# Designing a minibinder against a bacterial DUF3368 protein

Our target is a bacterial protein containing a DUF3368 domain. The site is mostly helical, with hydrophobic side chains bordered by arginines and some exposed loop backbone.

Here is the target sequence: MASQPVVSNTSPLITLAGVGMLALLPAVYGEIRIAKAVCDEYEAKRGALEPALDTLAWLVVEAIGPDRELVAIQGLGRGEAATIALSTALQARAVVLDDRLGRRIAIARGLPVIGTMTVLLRAKQQRLIPAVEPVIAAMLAQGRRISPRLRAHVLRIAGEDQA

And here is our starting binder, a helical protein of 90 residues: MSEEIIKEIREFVKKLKEKGLNEKFLDEIYNALNVLGFAGLLYIDEDEENKKEVAKDFAKRYGISEKEAEEILEEMAEFQEKIFKKYLKQ

The predicted pose of the binder on its target:
Amino acid sequence: MASQPVVSNTSPLITLAGVGMLALLPAVYGEIRIAKAVCDEYEAKRGALEPALDTLAWLVVEAIGPDRELVAIQGLGRGEAATIALSTALQARAVVLDDRLGRRIAIARGLPVIGTMTVLLRAKQQRLIPAVEPVIAAMLAQGRRISPRLRAHVLRIAGEDQA
Amino acid sequence: MSEEIIKEIREFVKKLKEKGLNEKFLDEIYNALNVLGFAGLLYIDEDEENKKEVAKDFAKRYGISEKEAEEILEEMAEFQEKIFKKYLKQ
């Protein structure tokens, strides 16, 4: 039977697009659902060489009606609020969120949260990439913020911490 | 994901019942672990102030003390690293 969907926020899309690896999302998870607000945020932020979301056959944009929107929470972006609301409505099997506040709120609501680093680790397990370290390095070179502690932990999990 | 890893996740979740979590909340934790989620890694990555906020939110959701929430989050973080390493070998 049909499985519950994977929903993504804006930051994982931007981060993967910046290193040319947006296709890891469907390769690992299949069809990805995003809220309209997330689509708008991505399109406002993407660079000229990064793909427009309407060219991606594996990505579905969902509208969230006013009745399903979260009450405004200080510091939470519109895309993050919409992602959490959509994930709840669709009973998402995973929600891809990197922002600290968004992740806290989603976890507090019982949602199964993963981050972009999980996407990389699963891509390695599936042999879609040979290593996570070079991808993390490319993300850092593009100006993404990945804490040294998170990087070290991910490399240890991947068996890539022995330089 | 292998039946071995799924069995280990189920065994870990069963132990959390001793901490006073009800069945609905155990299902939520199981689902998060089953997708190899970063809930524990998020906790480890946080500075001490944010760790307290994560534990407070967790305690409120699951109806346990903040001290118990901190203990569970540390146990989840250790467990997640173990099962993710095992997953990568498969």

None of these binders has been made or tested; every structure and binding effect is a prediction. All substitutions are in the binder, and we compare each mutant with the current lead, initially the starting design.

## 1. Positions 31, 35 and 62

In this model, N to V at position 31, V to L at 35 and Y to E at 62 appear to leave the binder much worse at binding. In the lead, V35 rests against target A94 and I114, while N31 and Y62 only graze the target. The mutant has no reliable placement, so we cannot single out a cause.

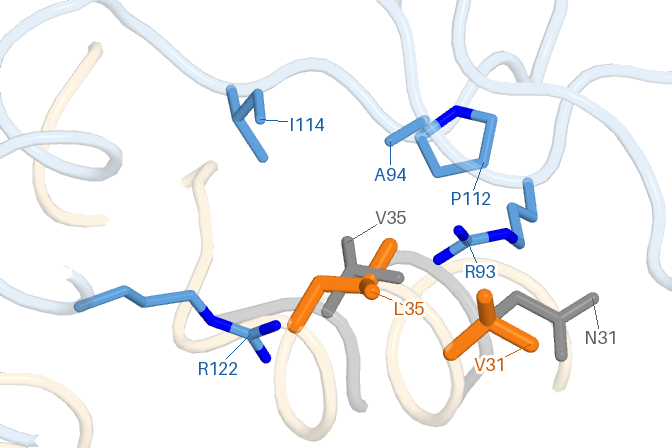
Binder V to L at 35 and N to V at 31 near target A94, P112 and I114, with old side chains gray, new ones orange and target residues blue. Here and below, any dashes link polar atoms that lie close in one sampled model; the text counts only contacts that most of the models share.

## 2. Position 88

With L to N at position 88, predicted association deteriorates. The leucine in helix 5 lies against target L121, Q125 and I157, whereas asparagine keeps only Q125. A polar amide probably covers this hydrophobic patch poorly. Binder R61 and Y87 also lose hydrogen bonds to the target.

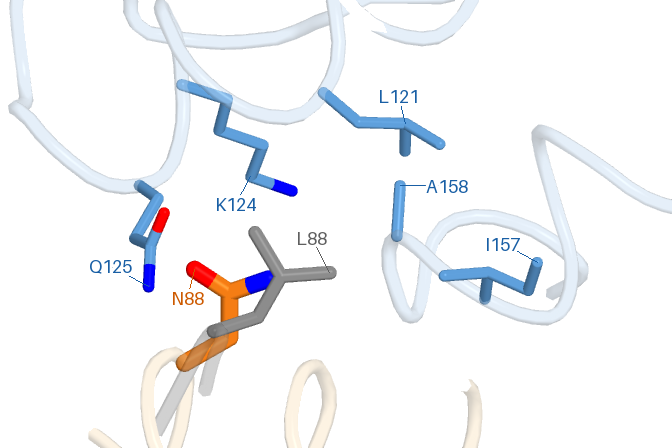
Binder L to N at 88, beside target L121, Q125 and I157.

## 3. Positions 44, 57 and 88

Now take I to W at position 44, D to Q at 57 and L to W at 88. The prediction is sharply reduced binding, with no dependable pose. Glutamine gives up the charge that pairs D57 with target R104, and either tryptophan might crowd the interface, but these effects are inseparable here.

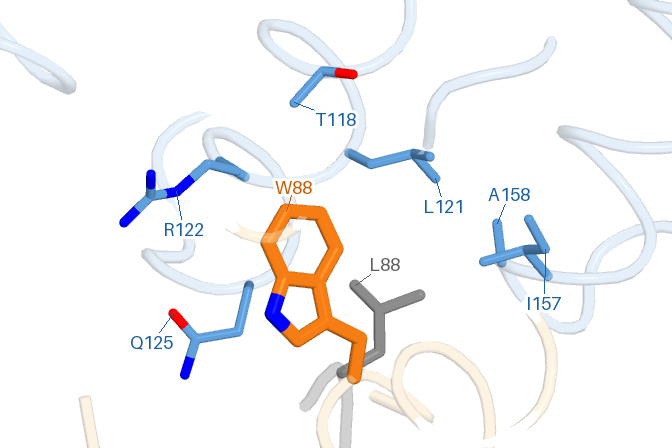
Binder L to W at 88, overlaid on the earlier pose near target L121, Q125 and I157.

## 4. Position 42

For L to F at position 42, we compute tighter binding. The leucine in helix 3 touches target R103 and I107. Phenylalanine keeps R103 and reaches V113 and I114, while binder A39 takes over I107. The larger ring plausibly fills this largely hydrophobic recess better. This mutant becomes the current lead.

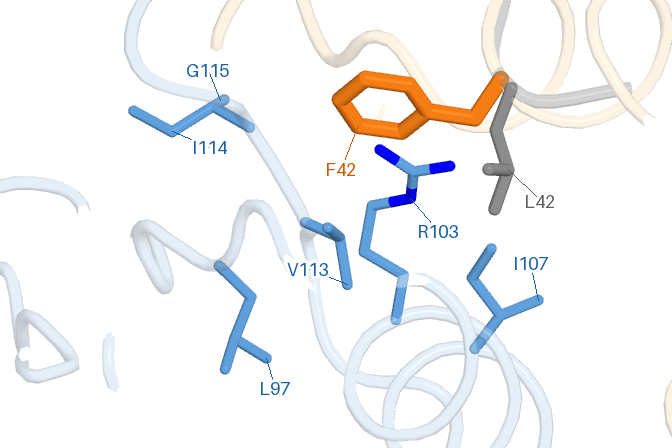
Binder L to F at 42, among target R103, I107, V113 and I114.

## 5. Positions 28, 38 and 84

Next come E to N at position 28, F to L at 38 and F to Y at 84; relative to the current lead, predicted binding deteriorates greatly. The binder shifts. Position 38 trades target L121, L150 and V154 for T118 and loses its backbone hydrogen bond to V113. Position 84 keeps target I157 but leaves T118, L121 and R122. Position 28 had little contact to lose, so disturbed phenylalanine packing is the likelier explanation.

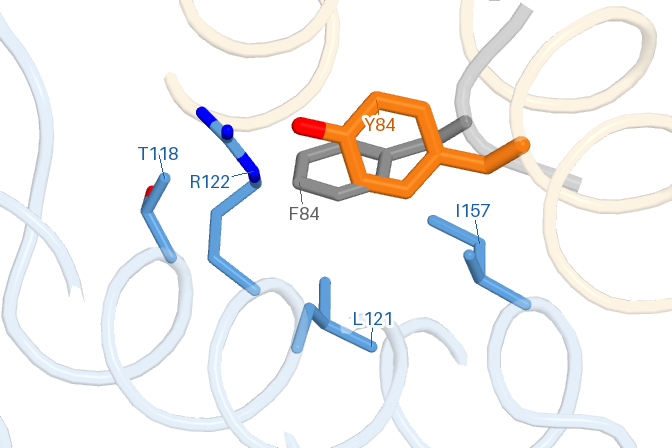
Binder F to Y at 84, near target T118, L121, R122 and I157.

## 6. Positions 53, 61 and 85

In the model, E to A at position 53, R to L at 61 and K to R at 85 leave binding far weaker. Alanine scarcely reaches target R104. Leucine touches target A108 but cannot replace the arginine's hydrogen bond to the R109 backbone. R85 loses its packing against target R156 and I157 while keeping a positive charge near R156. Any of these could contribute.

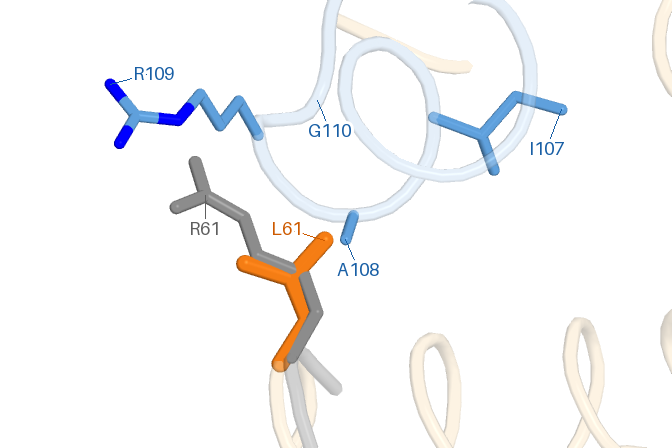
Binder R to L at 61, beside target A108 and R109.

## 7. Positions 41, 46 and 50

With L to I at position 41, E to H at 46 and N to Q at 50, modelled association falls steeply, and no convincing pose emerges. In the lead, E46 forms salt bridges with target R100 and R103, N50 touches R100, and L41 brushes I157. Losing the negative charge is a plausible cause, though it is not isolated.

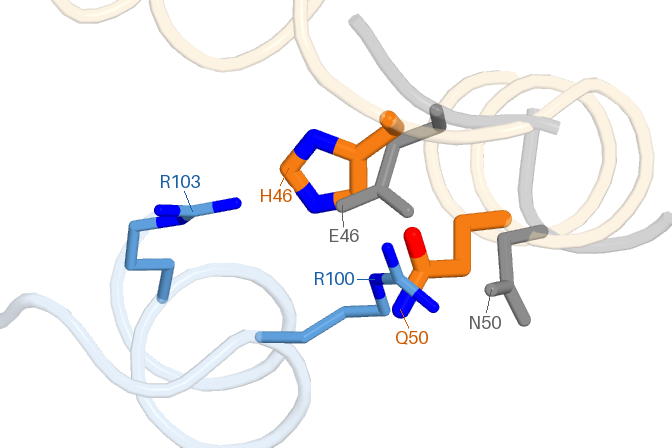
Binder E to H at 46 and N to Q at 50, overlaid on the earlier pose near target R100 and R103.

## 8. Position 61

Consider R to Y at position 61. The prediction is greatly reduced binding. Tyrosine lies against target A108 and R109 but lacks the arginine's hydrogen bond to the R109 backbone. Binder D57 also leaves target A108, and binder L88 leaves target K124. These losses may matter, but seem modest for so large an effect.

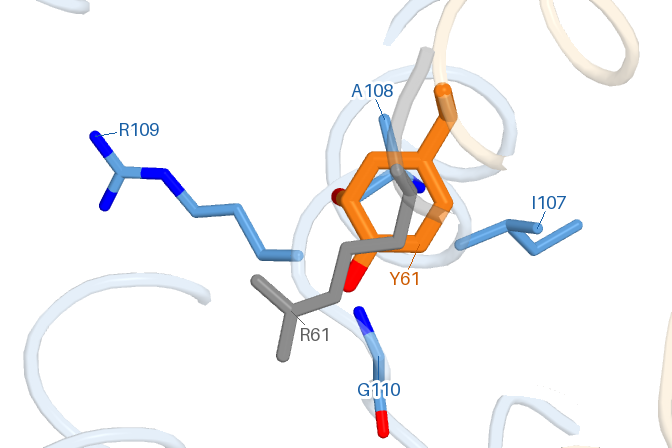
Binder R to Y at 61, near target I107, A108, R109 and G110.

## 9. Positions 25, 45 and 61

For F to Y at position 25, D to S at 45 and R to Y at 61, we compute tighter binding. Here Y61 spans target A108 through G110 and does hydrogen-bond to the R109 backbone. S45 gives up the aspartate's hydrogen bonds to target S147 and L150, and sits against R149 and L150. Y25 makes no lasting contact. Since Y61 alone fares badly, its value apparently depends on its companions. We carry all three forward.

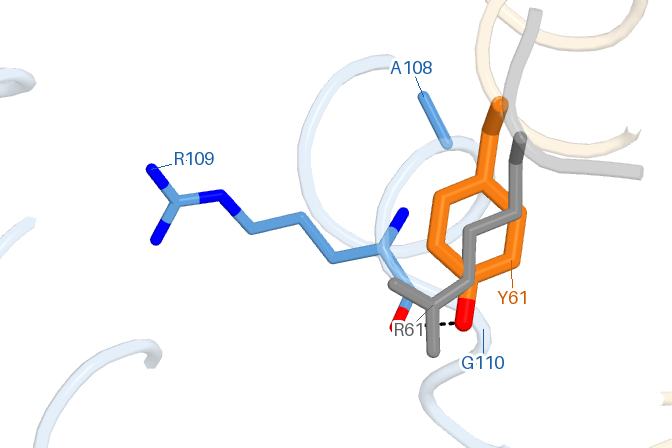
Binder R to Y at 61, alongside target A108, R109 and G110.

## 10. Position 32

We turn to A to M at position 32, where predicted binding deteriorates against the current lead. The alanine in helix 2 sits against target P112; methionine reaches I107 and G110 instead. Meanwhile binder F38 loses target L121, L150 and V154, suggesting that the longer side chain disturbs packing elsewhere.

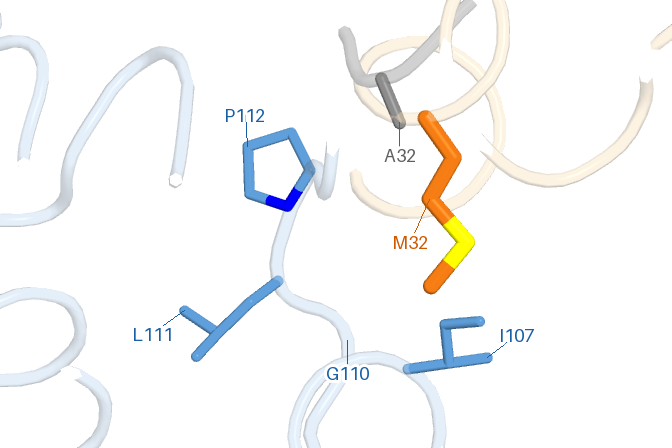
Binder A to M at 32, near target I107, G110 and P112.

## 11. Position 63

In this model, G to K at position 63 appears to weaken binding greatly. Neither residue in this loop holds a target contact, yet binder F38 loses target L150 and V154, and F42 also leaves L150. Glycine may permit a backbone turn that lysine strains, shifting the helices indirectly.

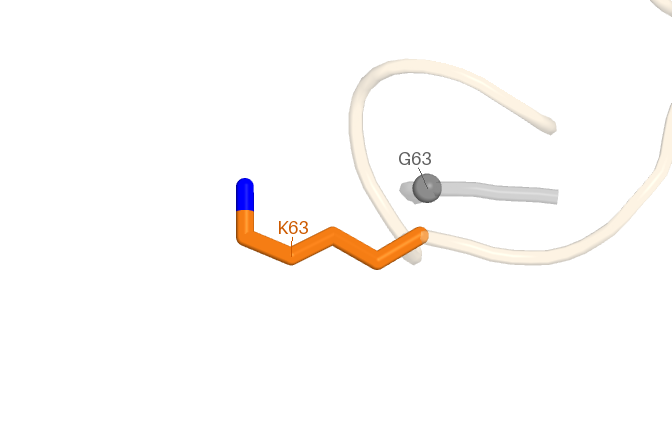
Binder G to K at 63, with no target residue close enough to draw.

## 12. Positions 42, 44 and 81

With F to Y at position 42, I to V at 44 and E to Q at 81, predicted association drops sharply, leaving no trustworthy pose. Tyrosine adds a hydroxyl to a ring in mostly hydrophobic surroundings, valine shortens a side chain touching target H153, and glutamine cannot form the salt bridge to target R156. Each is a possible cost.

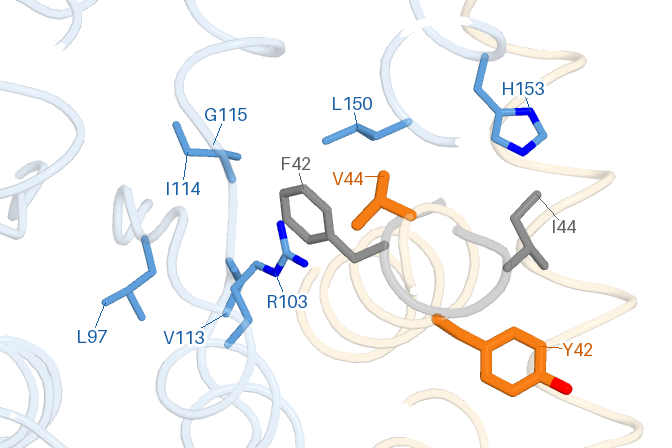
Binder F to Y at 42 and I to V at 44, overlaid on the earlier pose near target V113, I114, L150 and H153.

## 13. Position 62

Now look at Y to W at position 62. The prediction is essentially unchanged binding. Tyrosine only skims target I107 and G110, and tryptophan has no stable contact, which fits a peripheral position. Binder Y61 loses its hydrogen bond to target R109 without an evident penalty, so that bond alone seems not to be decisive. We keep the current lead.

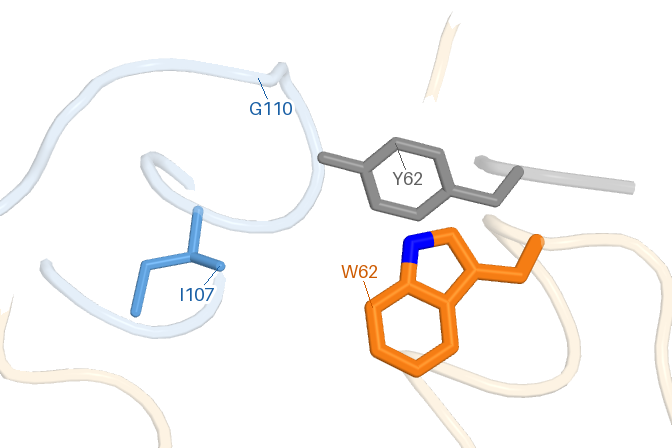
Binder Y to W at 62, near target I107 and G110.

## 14. Positions 38, 84 and 85

For F to R at position 38, F to V at 84 and K to W at 85, we compute far weaker binding and no reliable pose. Both phenylalanines ordinarily cover the hydrophobic surface around target L121, and K85 lies against R156 and I157. Adding charge at 38 and shrinking 84 probably undermine that packing, though tryptophan may contribute too.

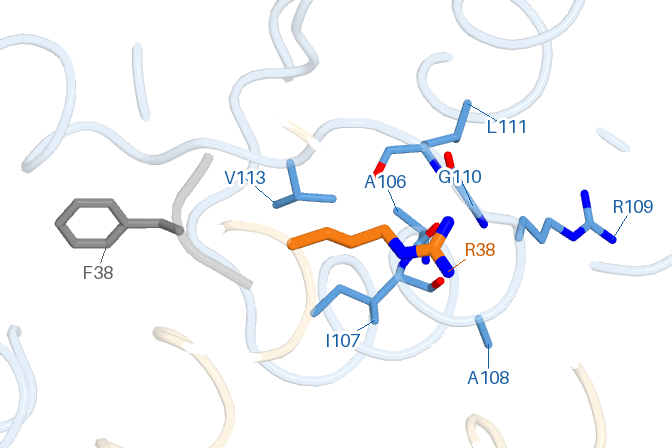
Binder F to R at 38, overlaid on the earlier pose near target I107, L111 and V113.

## 15. Position 46

Next is E to K at position 46; relative to the current lead, predicted binding deteriorates severely. This loop glutamate touches target R100, forms a salt bridge with R103 and has a backbone hydrogen bond to R149. The mutant has no dependable pose, but reversing the charge among these arginines likely turns attraction into repulsion.

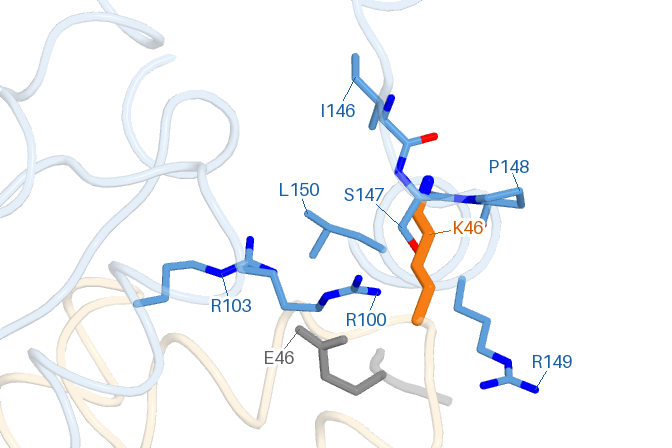
Binder E to K at 46, overlaid on the earlier pose near target R100, R103 and R149.

## 16. Position 58

In the model, F to I at position 58 leaves the binder much worse at binding, with no convincing placement. The phenylalanine in helix 4 rests on target I107. Isoleucine is also hydrophobic, but shorter and branched near the backbone, so it may miss that contact or support the binder's fold less well.

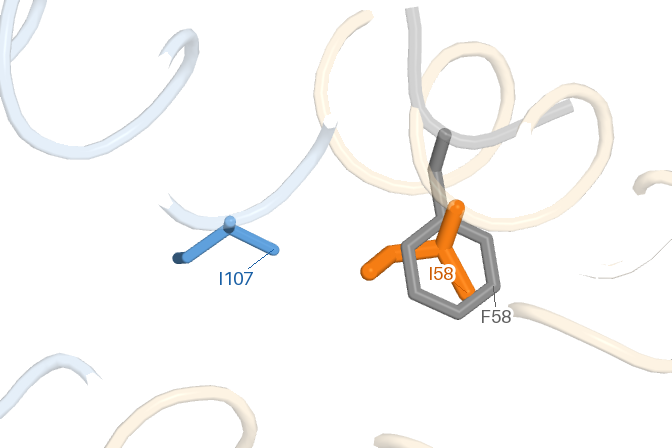
Binder F to I at 58, beside target I107.

## 17. Positions 42, 50 and 87

With F to I at position 42, N to D at 50 and Y to N at 87, modelled association deteriorates greatly, and the pose is unresolved. The mutant removes the ring against target V113 and I114, and the tyrosine that hydrogen-bonds to target R122 and Q125. An aspartate near target R100 looks chemically reasonable, but we cannot judge it separately.

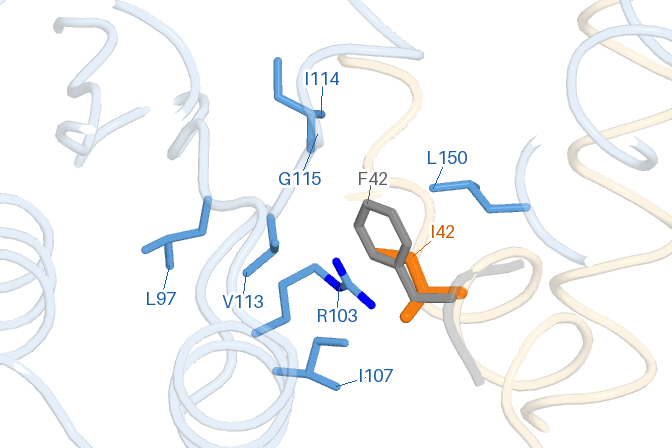
Binder F to I at 42, near target R103, V113, I114 and L150.

## 18. Positions 34, 53 and 88

Take N to S at position 34, E to D at 53 and L to M at 88. The prediction is enhanced binding. D53 adds a salt bridge to target R104, which the glutamate only touches in the lead. Flexible, hydrophobic M88 keeps target L121, Q125 and I157 and adds K124. S34, like the asparagine, makes no persistent contact. Both interface changes could help, though neither is isolated. We keep all three substitutions.

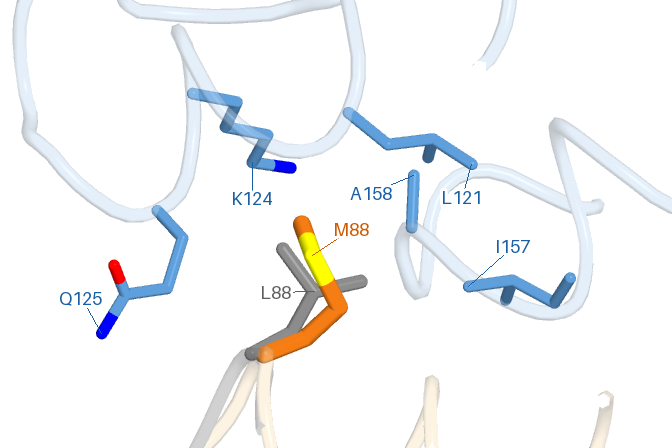
Binder L to M at 88, among target L121, K124, Q125 and I157.

## What this target wants

The best design is mutant 18, which also carries the substitutions from mutants 4 and 9. It is predicted to bind far better than the start, with a confidently modelled interface.

Here is its sequence: MSEEIIKEIREFVKKLKEKGLNEKYLDEIYNALSVLGFAGLFYISEDEENKKDVAKDFAKYYGISEKEAEEILEEMAEFQEKIFKKYMKQ

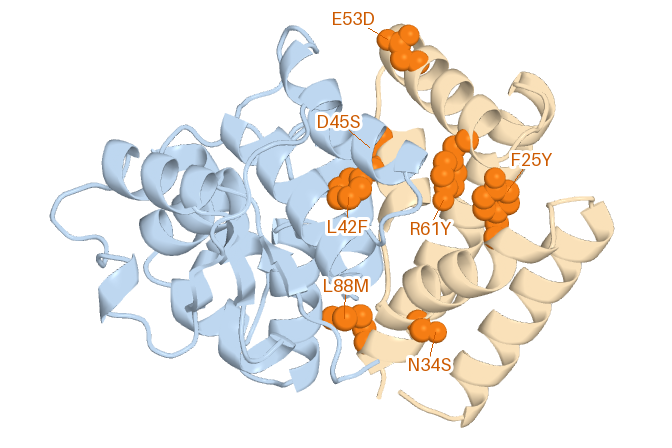
The final complex, with the target pale blue, the binder pale orange and side chains that differ from the start as orange spheres.

The predictions favor a hydrophobic center. Binder F42, against target V113 and I114, has the clearest individual support, along with F58 on target I107. F38 and F84 cover the surface around target L121, although their evidence comes from combined substitutions. Position 88 suits leucine or methionine.

Around that center, the predictions favor acids facing the target's arginines: binder E46 at R100 and R103, D53 and D57 at R104, and E81 at R156. Only position 46 is probed alone. Binder Y87 supplies hydrogen bonds to target R122 and Q125, while Y61 is favored only in company with Y25 and S45.

They argue against a positive charge at binder position 46, a small polar residue at 88, a long side chain at 32, and replacing the ring at 58 with isoleucine. They also favor keeping G63, which seems to matter without touching the target at all.